The target was glycerol-3-phosphate cytidylyltransferase from Actinomycetes.

Target sequence: MARIGYAPGAYDLFHVGHLNILRLAKQHCDHLIAGVVSDEMLELTKGARPVVPLAERMEIVRHISFVDEVVAEVVPDKVDTWRSVGFDVIFKGDDWRGTAKGDKLERDFAAVGVEVHYFPYTVHTSSTALRRALAQLDGLAPAPGPAAVAPVLPVHEAGVLSQA

Starting minibinder sequence: MTKEQLKELVQTVRDNREIYELEADSAVIRGLYRSYLAILVAVLLKNGDTETAAEYQAIYDEVLAEDEAAQ

Computed backbone of the complex, before any changes:
């Protein structure tokens, strides 16, 4: 029986940290689904839209050879996503372990027989450095930040708050 | 940007070379890597490090030539 894995994320400004999480996730399942969080959901949950639009983020992730399927995550509750997508394990960074969000996730998925699997958290180094570089080239921000919420960067949208 | 921040950016782009090496058959992934190289070169020039900028410009040109040959 094929084991289906689900790796949700923003996958904004795709970088090696994202690649490493997806590679590790594929080692724990037979079929890996990447759930790309919609612009609207990121805005609601993180307070800013991503730099790269959903369709483009999905297209990039779809080209990663060990990602078998890509879906849009358009609702905030992971169990609701599970009901529509179907998977046996959900992957998260271990920054969720021991938090209220992580505890809820574990309780909810234990009730329906879905494993929650944590990976070592990789801090925001790639995304932060790229956002800072884009801000310097744009000349807009004395510090990249929520006040600048720069959905319209001349070069191509950067500096919005998102998962690192 | 500070000297330390520039070093972080160089390392970020260098680390992202792994994506290019693993998935180089994809035009989308090659374009992504070129975009990061272009950002790095522009920032290095803006911060006066023309020698390092030239190094990464050469890498950008190599990847671009490969992309154009693959079309």
């Amino acid at each position: 029986m094929a084991r289906i894995g689900y790796a949700p994320g923003a996958y904004d400004l795709f970088h090696v940290g994202h690649l490493n999480i997806l590679r590790l996730a594929k080692q724990h399942c037979d079929h890996l689904i990447a759930g790309v969080v919609s612009d609207e959901m990121l805005e609601l949950t993180k307070g800013a839209r991503p730099v790269v639009p959903l369709a483009e983020r999905m297209e990039i992730v779809r080209h990663i050879s060990f990602v078998d399927e890509v879906v849009a995550e358009v609702v905030p509750d992971k169990v609701d996503t599970w009901r529509s997508v179907g998977f046996d394990v959900i992957f998260k960074g271990d920054d969720w372990r021991g938090t209220a969000k992580g505890d809820k996730l574990e309780r909810d998925f234990a009730a329906v027989g879905v494993e929650v699997h944590y990976f070592p958290y990789t801090v925001h180094t790639s995304s932060t450095a790229l956002r800072r570089a884009l801000a310097q080239l744009d000349g807009l921000a004395p510090a990249p930040g929520p006040a600048a919420v720069a959905p319209v960067l001349p070069v191509h949208e950067a500096g919005v708050l998102s998962q690192a | 940007m500070t000297k330390e921040q520039l070093k972080e950016l160089v390392q970020t782009v260098r680390d992202n070379r792994e994506i290019y090496e693993l998935e180089a058959d994809s035009a989308v992934i090659r374009g992504l890597y070129r975009s990061y190289l272009a950002i790095l070169v522009a920032v290095l020039l803006k911060n006066g490090d023309t020698e390092t900028a030239a190094e990464y410009q050469a890498i950008y040109d190599e990847v671009l030539a490969e992309d154009e040959a693959a079309q």

All structures and binding effects reported here were computed, not measured.

## Candidate 1

The binder's Leu9 to Ile and Tyr36 to Arg were together expected to weaken binding greatly, and no reliable pose emerged. Leu9, in helix 1, had rested against target Ala129, Leu130 and Ala133. Tyr36, in helix 2, had hydrogen-bonded to the backbone of target Leu13 and Phe14 and packed against Phe14 and Leu130. Altered branching or added charge could each have disturbed this largely nonpolar surface.

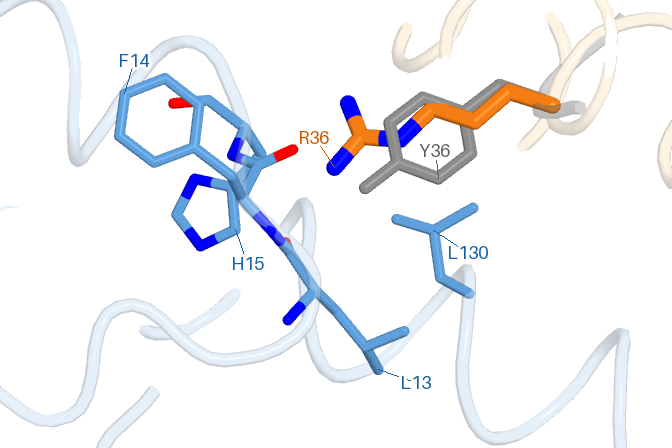
Tyr36 to Arg, overlaid on the earlier pose near target Leu13, Phe14 and Leu130, with the old side chain gray, the new one orange and target residues blue. The close-ups each come from a single predicted structure, whose polar contacts are dashed; some don't hold up in repeat predictions, and the text doesn't count them.

## Candidate 2

The variant combining Leu9 to Tyr and Glu23 to Ile may well bind far less tightly than the parent sequence. Its placement was uncertain. Tyrosine may have been too bulky beside target Ala129 and Ala133, while isoleucine could not reproduce the side-chain hydrogen bonding of Glu23, a binder loop residue, to target Ser65. The two effects were not separated.

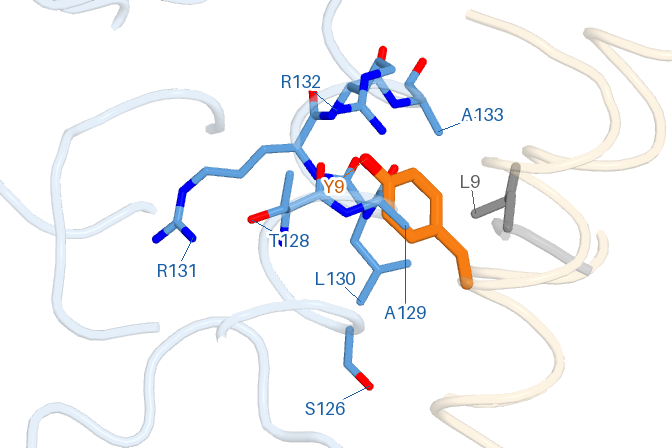
Leu9 to Tyr, overlaid on the earlier pose near target Ala129, Leu130 and Ala133.

## Candidate 3

Against the parent sequence, Glu18 to Asp lost on predicted affinity. In binder helix 1, Glu18 had touched target Val16 and formed a salt bridge with Arg23. The variant had no dependable pose, but since aspartate kept the charge, its shorter reach was the likely problem.

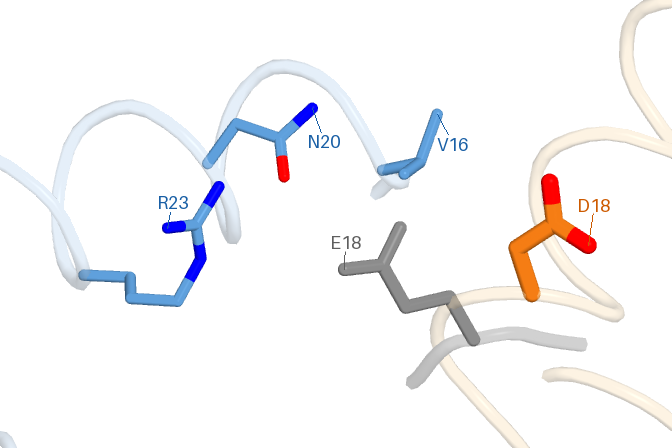
Glu18 to Asp, with target Val16, Asn20 and Arg23.

## Candidate 4

The Thr12 to Lys variant was predicted to bind the target much worse and could not be placed reliably. Thr12, in binder helix 1, had nestled against target Ser126 and Leu130. A long, charged side chain probably fitted poorly where a compact, neutral one had sat.

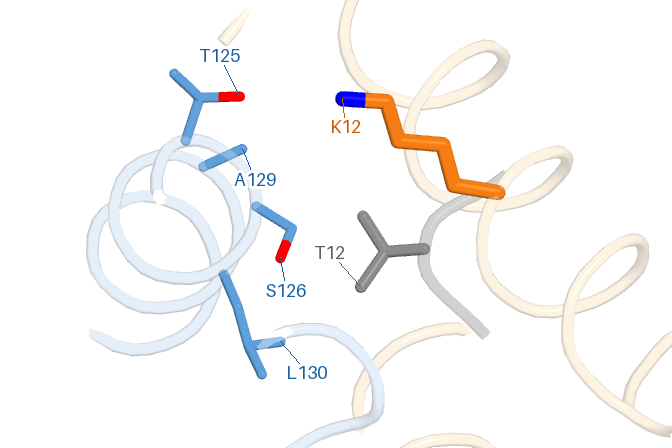
Thr12 to Lys, with target Ser126, Ala129 and Leu130.

## Candidate 5

The expectation for Glu23 to Met was weaker binding, with the pose unresolved. The binder's glutamate had lain against target Ile64 and Ser65, hydrogen-bonding to both the backbone and side chain of the serine. Methionine has similar length but no carboxylate, suggesting that this loop needed a polar partner.

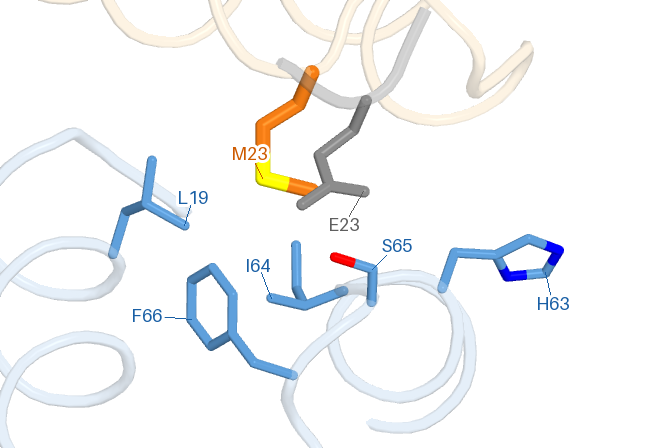
Glu23 to Met, with target Ile64, Ser65 and Phe66.

## Candidate 6

Taken alone, Asn16 to Ser may well bind the target far more tightly than the parent sequence. Asn16, in binder helix 1, had touched target His15 and hydrogen-bonded to the Val16 backbone. Serine made no persistent target contact, but binder Leu22 now packed against target Leu19 and Phe66. The smaller residue may have let the helix settle, trading a hydrogen bond for nonpolar packing. This variant became the parent sequence.

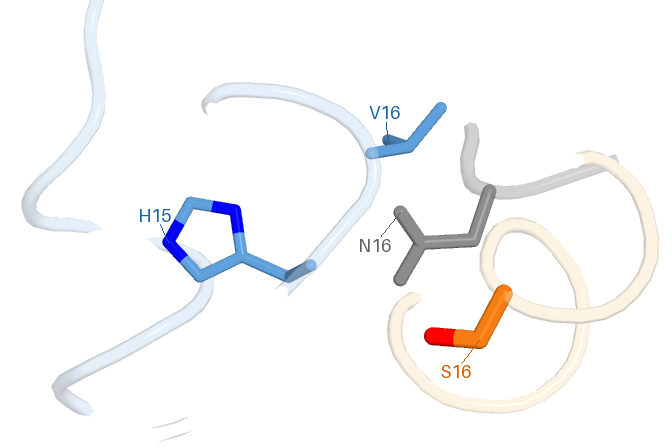
Asn16 to Ser, with target His15 and Val16.

## Candidate 7

Gly31 to Arg together with Arg34 to Leu won on predicted affinity against the parent sequence. Neither original residue, both in binder helix 2, had engaged the target consistently. The pose shifted, and Arg31 lay against Pro146 in a target loop, while Leu34 made no lasting contact. The added packing or the replacement of a flexible glycine within a helix may have helped, although neither substitution was isolated. Both were carried forward with Ser16.

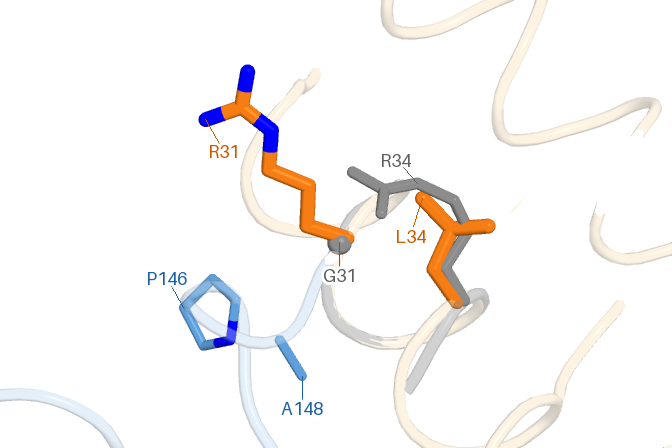
Gly31 to Arg and Arg34 to Leu near target Pro146 and Ala148, with the old binder overlaid on the new pose.

## Candidate 8

The Glu23 to Asp variant was computed to bind the target worse. Aspartate retained a hydrogen bond to the backbone of target Ser65 but lost the bond to its side chain and the packing against Ile64 and Ser65. With the methionine result, this suggested that binder position 23 needed both glutamate's length and its polar tip.

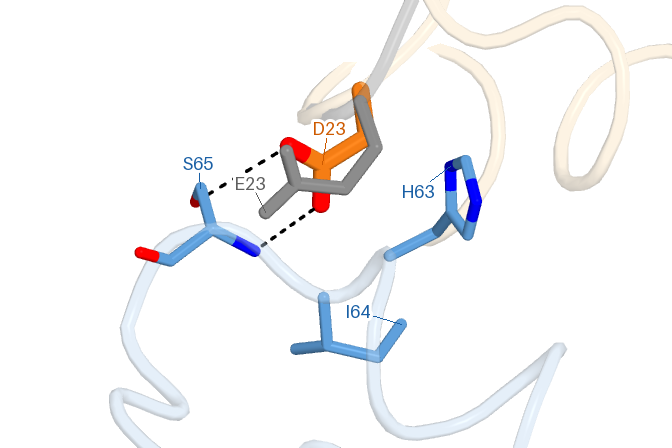
Glu23 to Asp, with target His63, Ile64 and Ser65.

## Candidate 9

Asp15 to Pro was expected to weaken binding greatly. Asp15, in binder helix 1, had rested on target Val16, a contact proline did not keep. In the altered pose, binder Glu8 reached target Ala129, but binder Glu18 left Leu19 and binder Ser26 lost its hydrogen bond and packing with His63. Proline lacks a backbone amide hydrogen and may have distorted the helix.

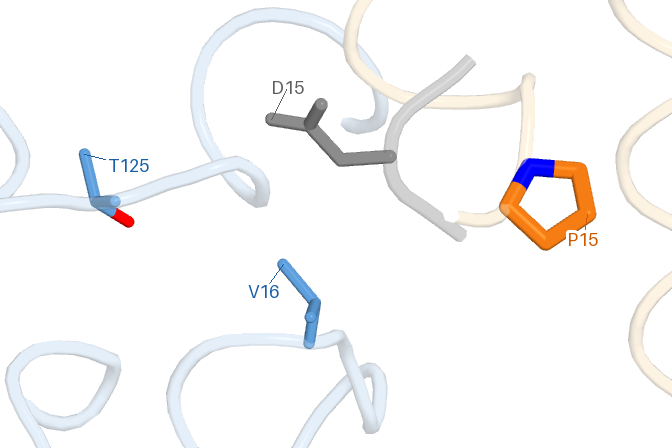
Asp15 to Pro, with target Val16 and Thr125.

## Candidate 10

On its own, the Gln5 to Asp variant may well bind about as tightly as the parent sequence. Near the start of binder helix 1, aspartate preserved glutamine's packing against target Arg132 and added a salt bridge. That pairing may have offered little because binder Glu8 already bridged the same arginine. The substitution was not retained.

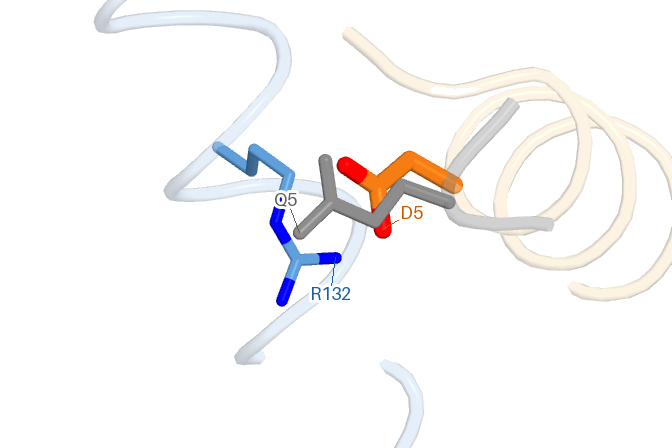
Gln5 to Asp, with target Arg132.

## Candidate 11

Against the parent sequence, Asp15 to Gly with Glu18 to Thr lost on modelled affinity. Gly15 only grazed target Val16, and Thr18 gave up glutamate's packing on target Leu19 and salt bridge to Arg23. Binder Leu22 also lost contact with target Phe66. The result fitted a need for a long acidic residue at position 18, although glycine may also have loosened helix 1.

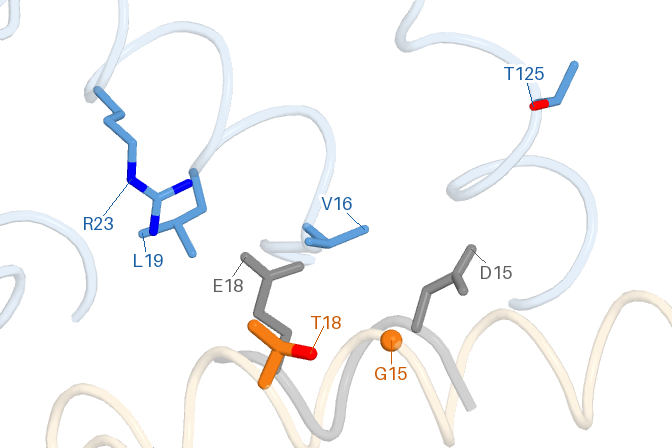
Asp15 to Gly and Glu18 to Thr, with target Val16, Leu19 and Arg23.

## Candidate 12

The Leu32 to Ala variant was predicted to bind the target much worse, and no trustworthy pose was found. Leu32, in binder helix 2, had packed against Ile60 in a target helix. Reducing it to a methyl group probably left a gap at an important hydrophobic contact.

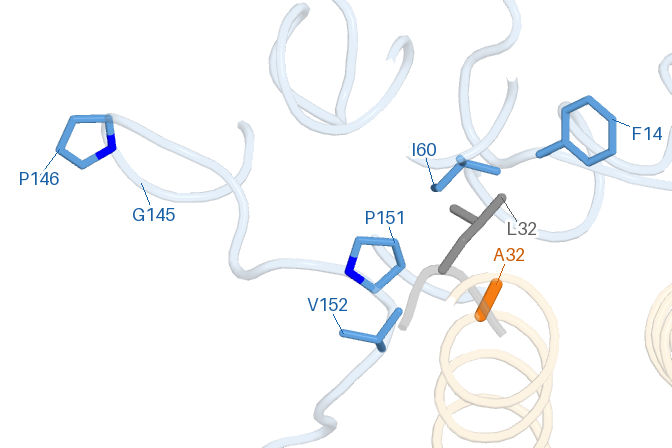
Leu32 to Ala, with target Phe14, Ile60 and Pro146.

## Candidate 13

The expectation for Gln5 to Arg with Gln11 to Phe, both in binder helix 1, was much weaker binding. Arg5 still packed against target Arg132 but brought like charges close together. Phe11, like the glutamine before it, had no stable target contact. The pose moved, and binder Lys46 gained a hydrogen bond to the backbone of target Gln136. Repulsion was a plausible cause, but a contribution from Phe11 could not be excluded.

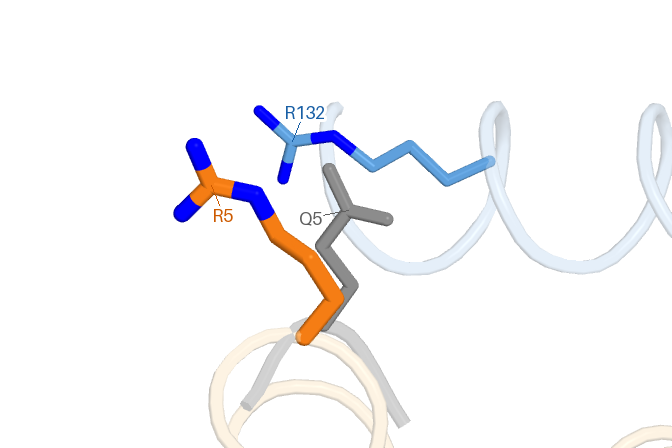
Gln5 to Arg, with target Arg132.

## Candidate 14

The variant carrying Ser26 to Asp and Val28 to Ala may well bind far less tightly than the parent sequence. Its pose was undetermined. Ser26, in the binder loop, had touched and hydrogen-bonded to target His63, while Val28, in helix 2, had fitted among target Glu59, Ile60, His63 and Pro146. Either the new charge or the lost nonpolar bulk could have upset this site.

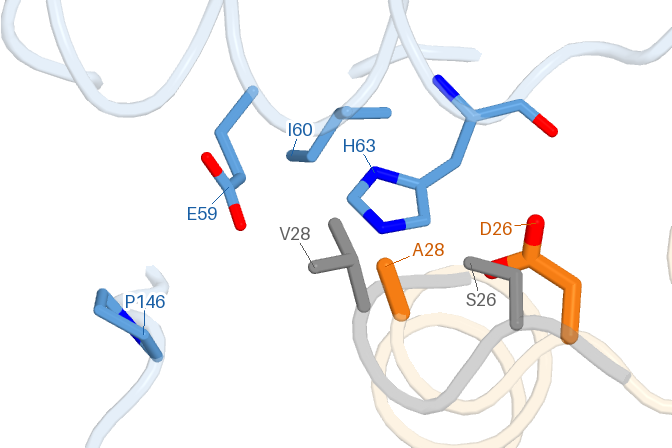
Ser26 to Asp and Val28 to Ala, with target Glu59, Ile60, His63 and Pro146.

## Candidate 15

Against the parent sequence, Tyr36 to Arg lost heavily on predicted affinity. Arginine kept tyrosine's hydrogen bond to the backbone of target Phe14 and its packing on Leu130. However, the pose changed and binder Leu9 came away from target Leu130. A flexible, charged chain apparently replaced the aromatic ring poorly here, which may also explain part of the result for candidate 1.

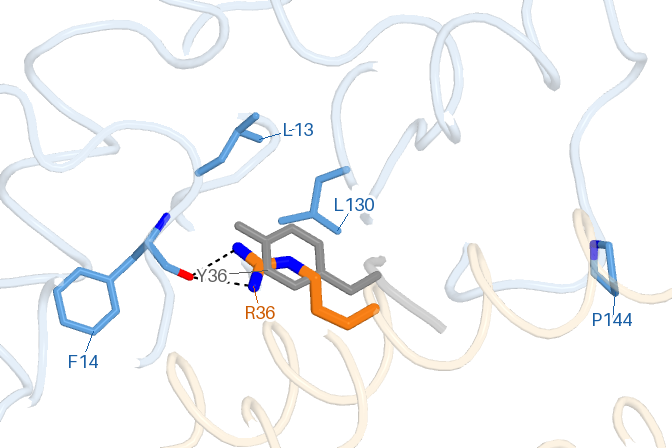
Tyr36 to Arg, with target Leu13, Phe14 and Leu130.

## Candidate 16

The variant with Gln5 to Met and Val28 to Asn was computed to bind the target much worse. Met5 maintained the contact with target Arg132. Asn28 still touched target His63 and Pro146 and gained a hydrogen bond to His63, but lost valine's packing against Glu59 and Ile60. This pointed to a nonpolar preference at binder position 28, although Val28 was never changed alone.

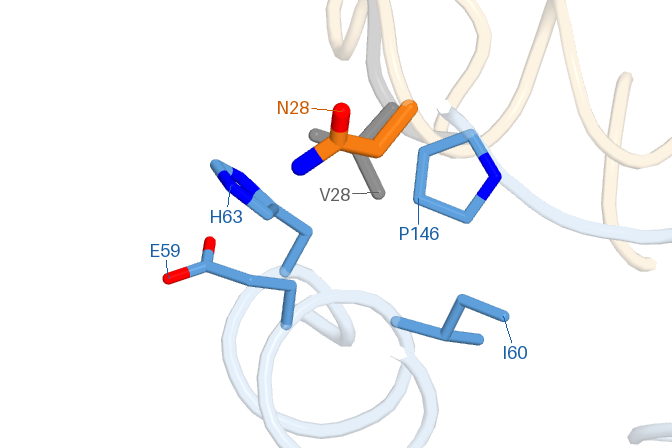
Val28 to Asn, with target Glu59, Ile60, His63 and Pro146.

## Candidate 17

Arg31 to Trp was expected to weaken binding. The pose shifted, and this residue of binder helix 2 exchanged its contact with target Pro146 for packing against Pro154, Val155 and His156. These lie near the end of the target chain, which may be too mobile to reward a large ring. The contacts alone did not explain the loss.

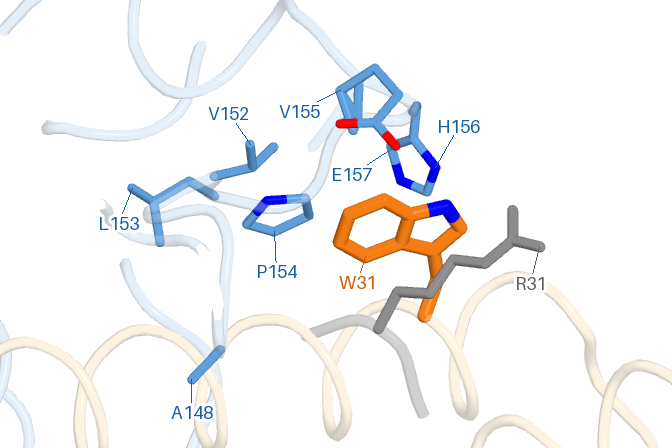
Arg31 to Trp, with target Pro154, Val155 and His156.

## Candidate 18

The variant combining Ala38 to Ser and Ala58 to Lys may well bind about as tightly as the parent sequence. In binder helix 2, Ala38 had brushed target Ala150, and serine only skimmed Pro151. Position 58, in helix 3, made no regular target contact with either residue. Both sites appeared peripheral, and neither substitution was kept.

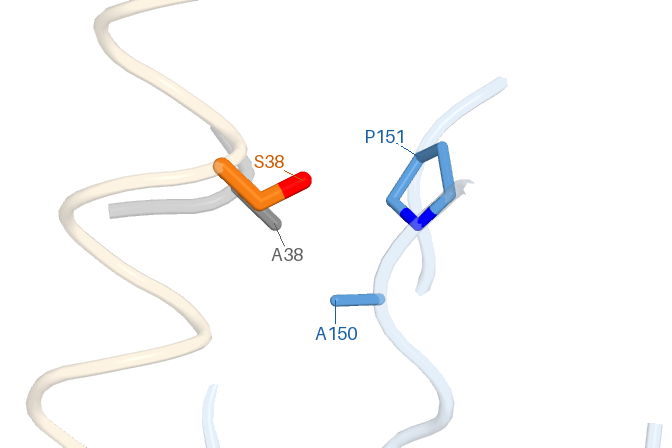
Ala38 to Ser, with target Ala150 and Pro151.

## Final design and target preferences

The best design was candidate 7, carrying Asn16 to Ser, Gly31 to Arg and Arg34 to Leu. It was predicted to bind far better than the starting sequence, with a confidently modelled interface.

Final sequence: MTKEQLKELVQTVRDSREIYELEADSAVIRRLYLSYLAILVAVLLKNGDTETAAEYQAIYDEVLAEDEAAQ

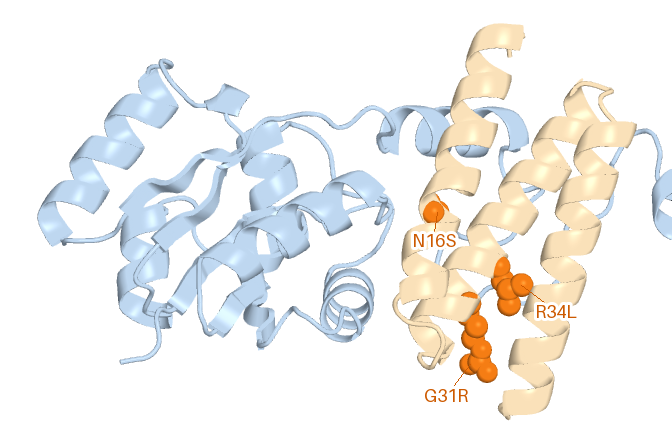
The final complex, with the target pale blue, the binder pale orange and the side chains at substituted positions 16, 31 and 34 as orange spheres.

The predictions favored a well-fitted, largely nonpolar interface. Binder Leu32 against target Ile60, and aromatic Tyr36 and compact Thr12 against target Leu130, each had support from a single substitution. Binder Leu9 and Val28 also appeared to suit their nonpolar sites, though the evidence came only from paired changes. Binder Ile19, Leu22, Ile39 and Val43 supplied further packing but were not varied.

Among polar contacts, the predictions favored full-length glutamates at binder positions 18 and 23, reaching target Arg23 and Ser65 respectively. They also favored a small serine at binder position 16, and Arg31 paired with Leu34. They disfavored long positive side chains at binder positions 12 and 36, proline at 15, tryptophan at 31, shortening at 18, 23 or 32, and possibly positive charge beside target Arg132. An added salt bridge or hydrogen bond did not by itself ensure better predicted binding.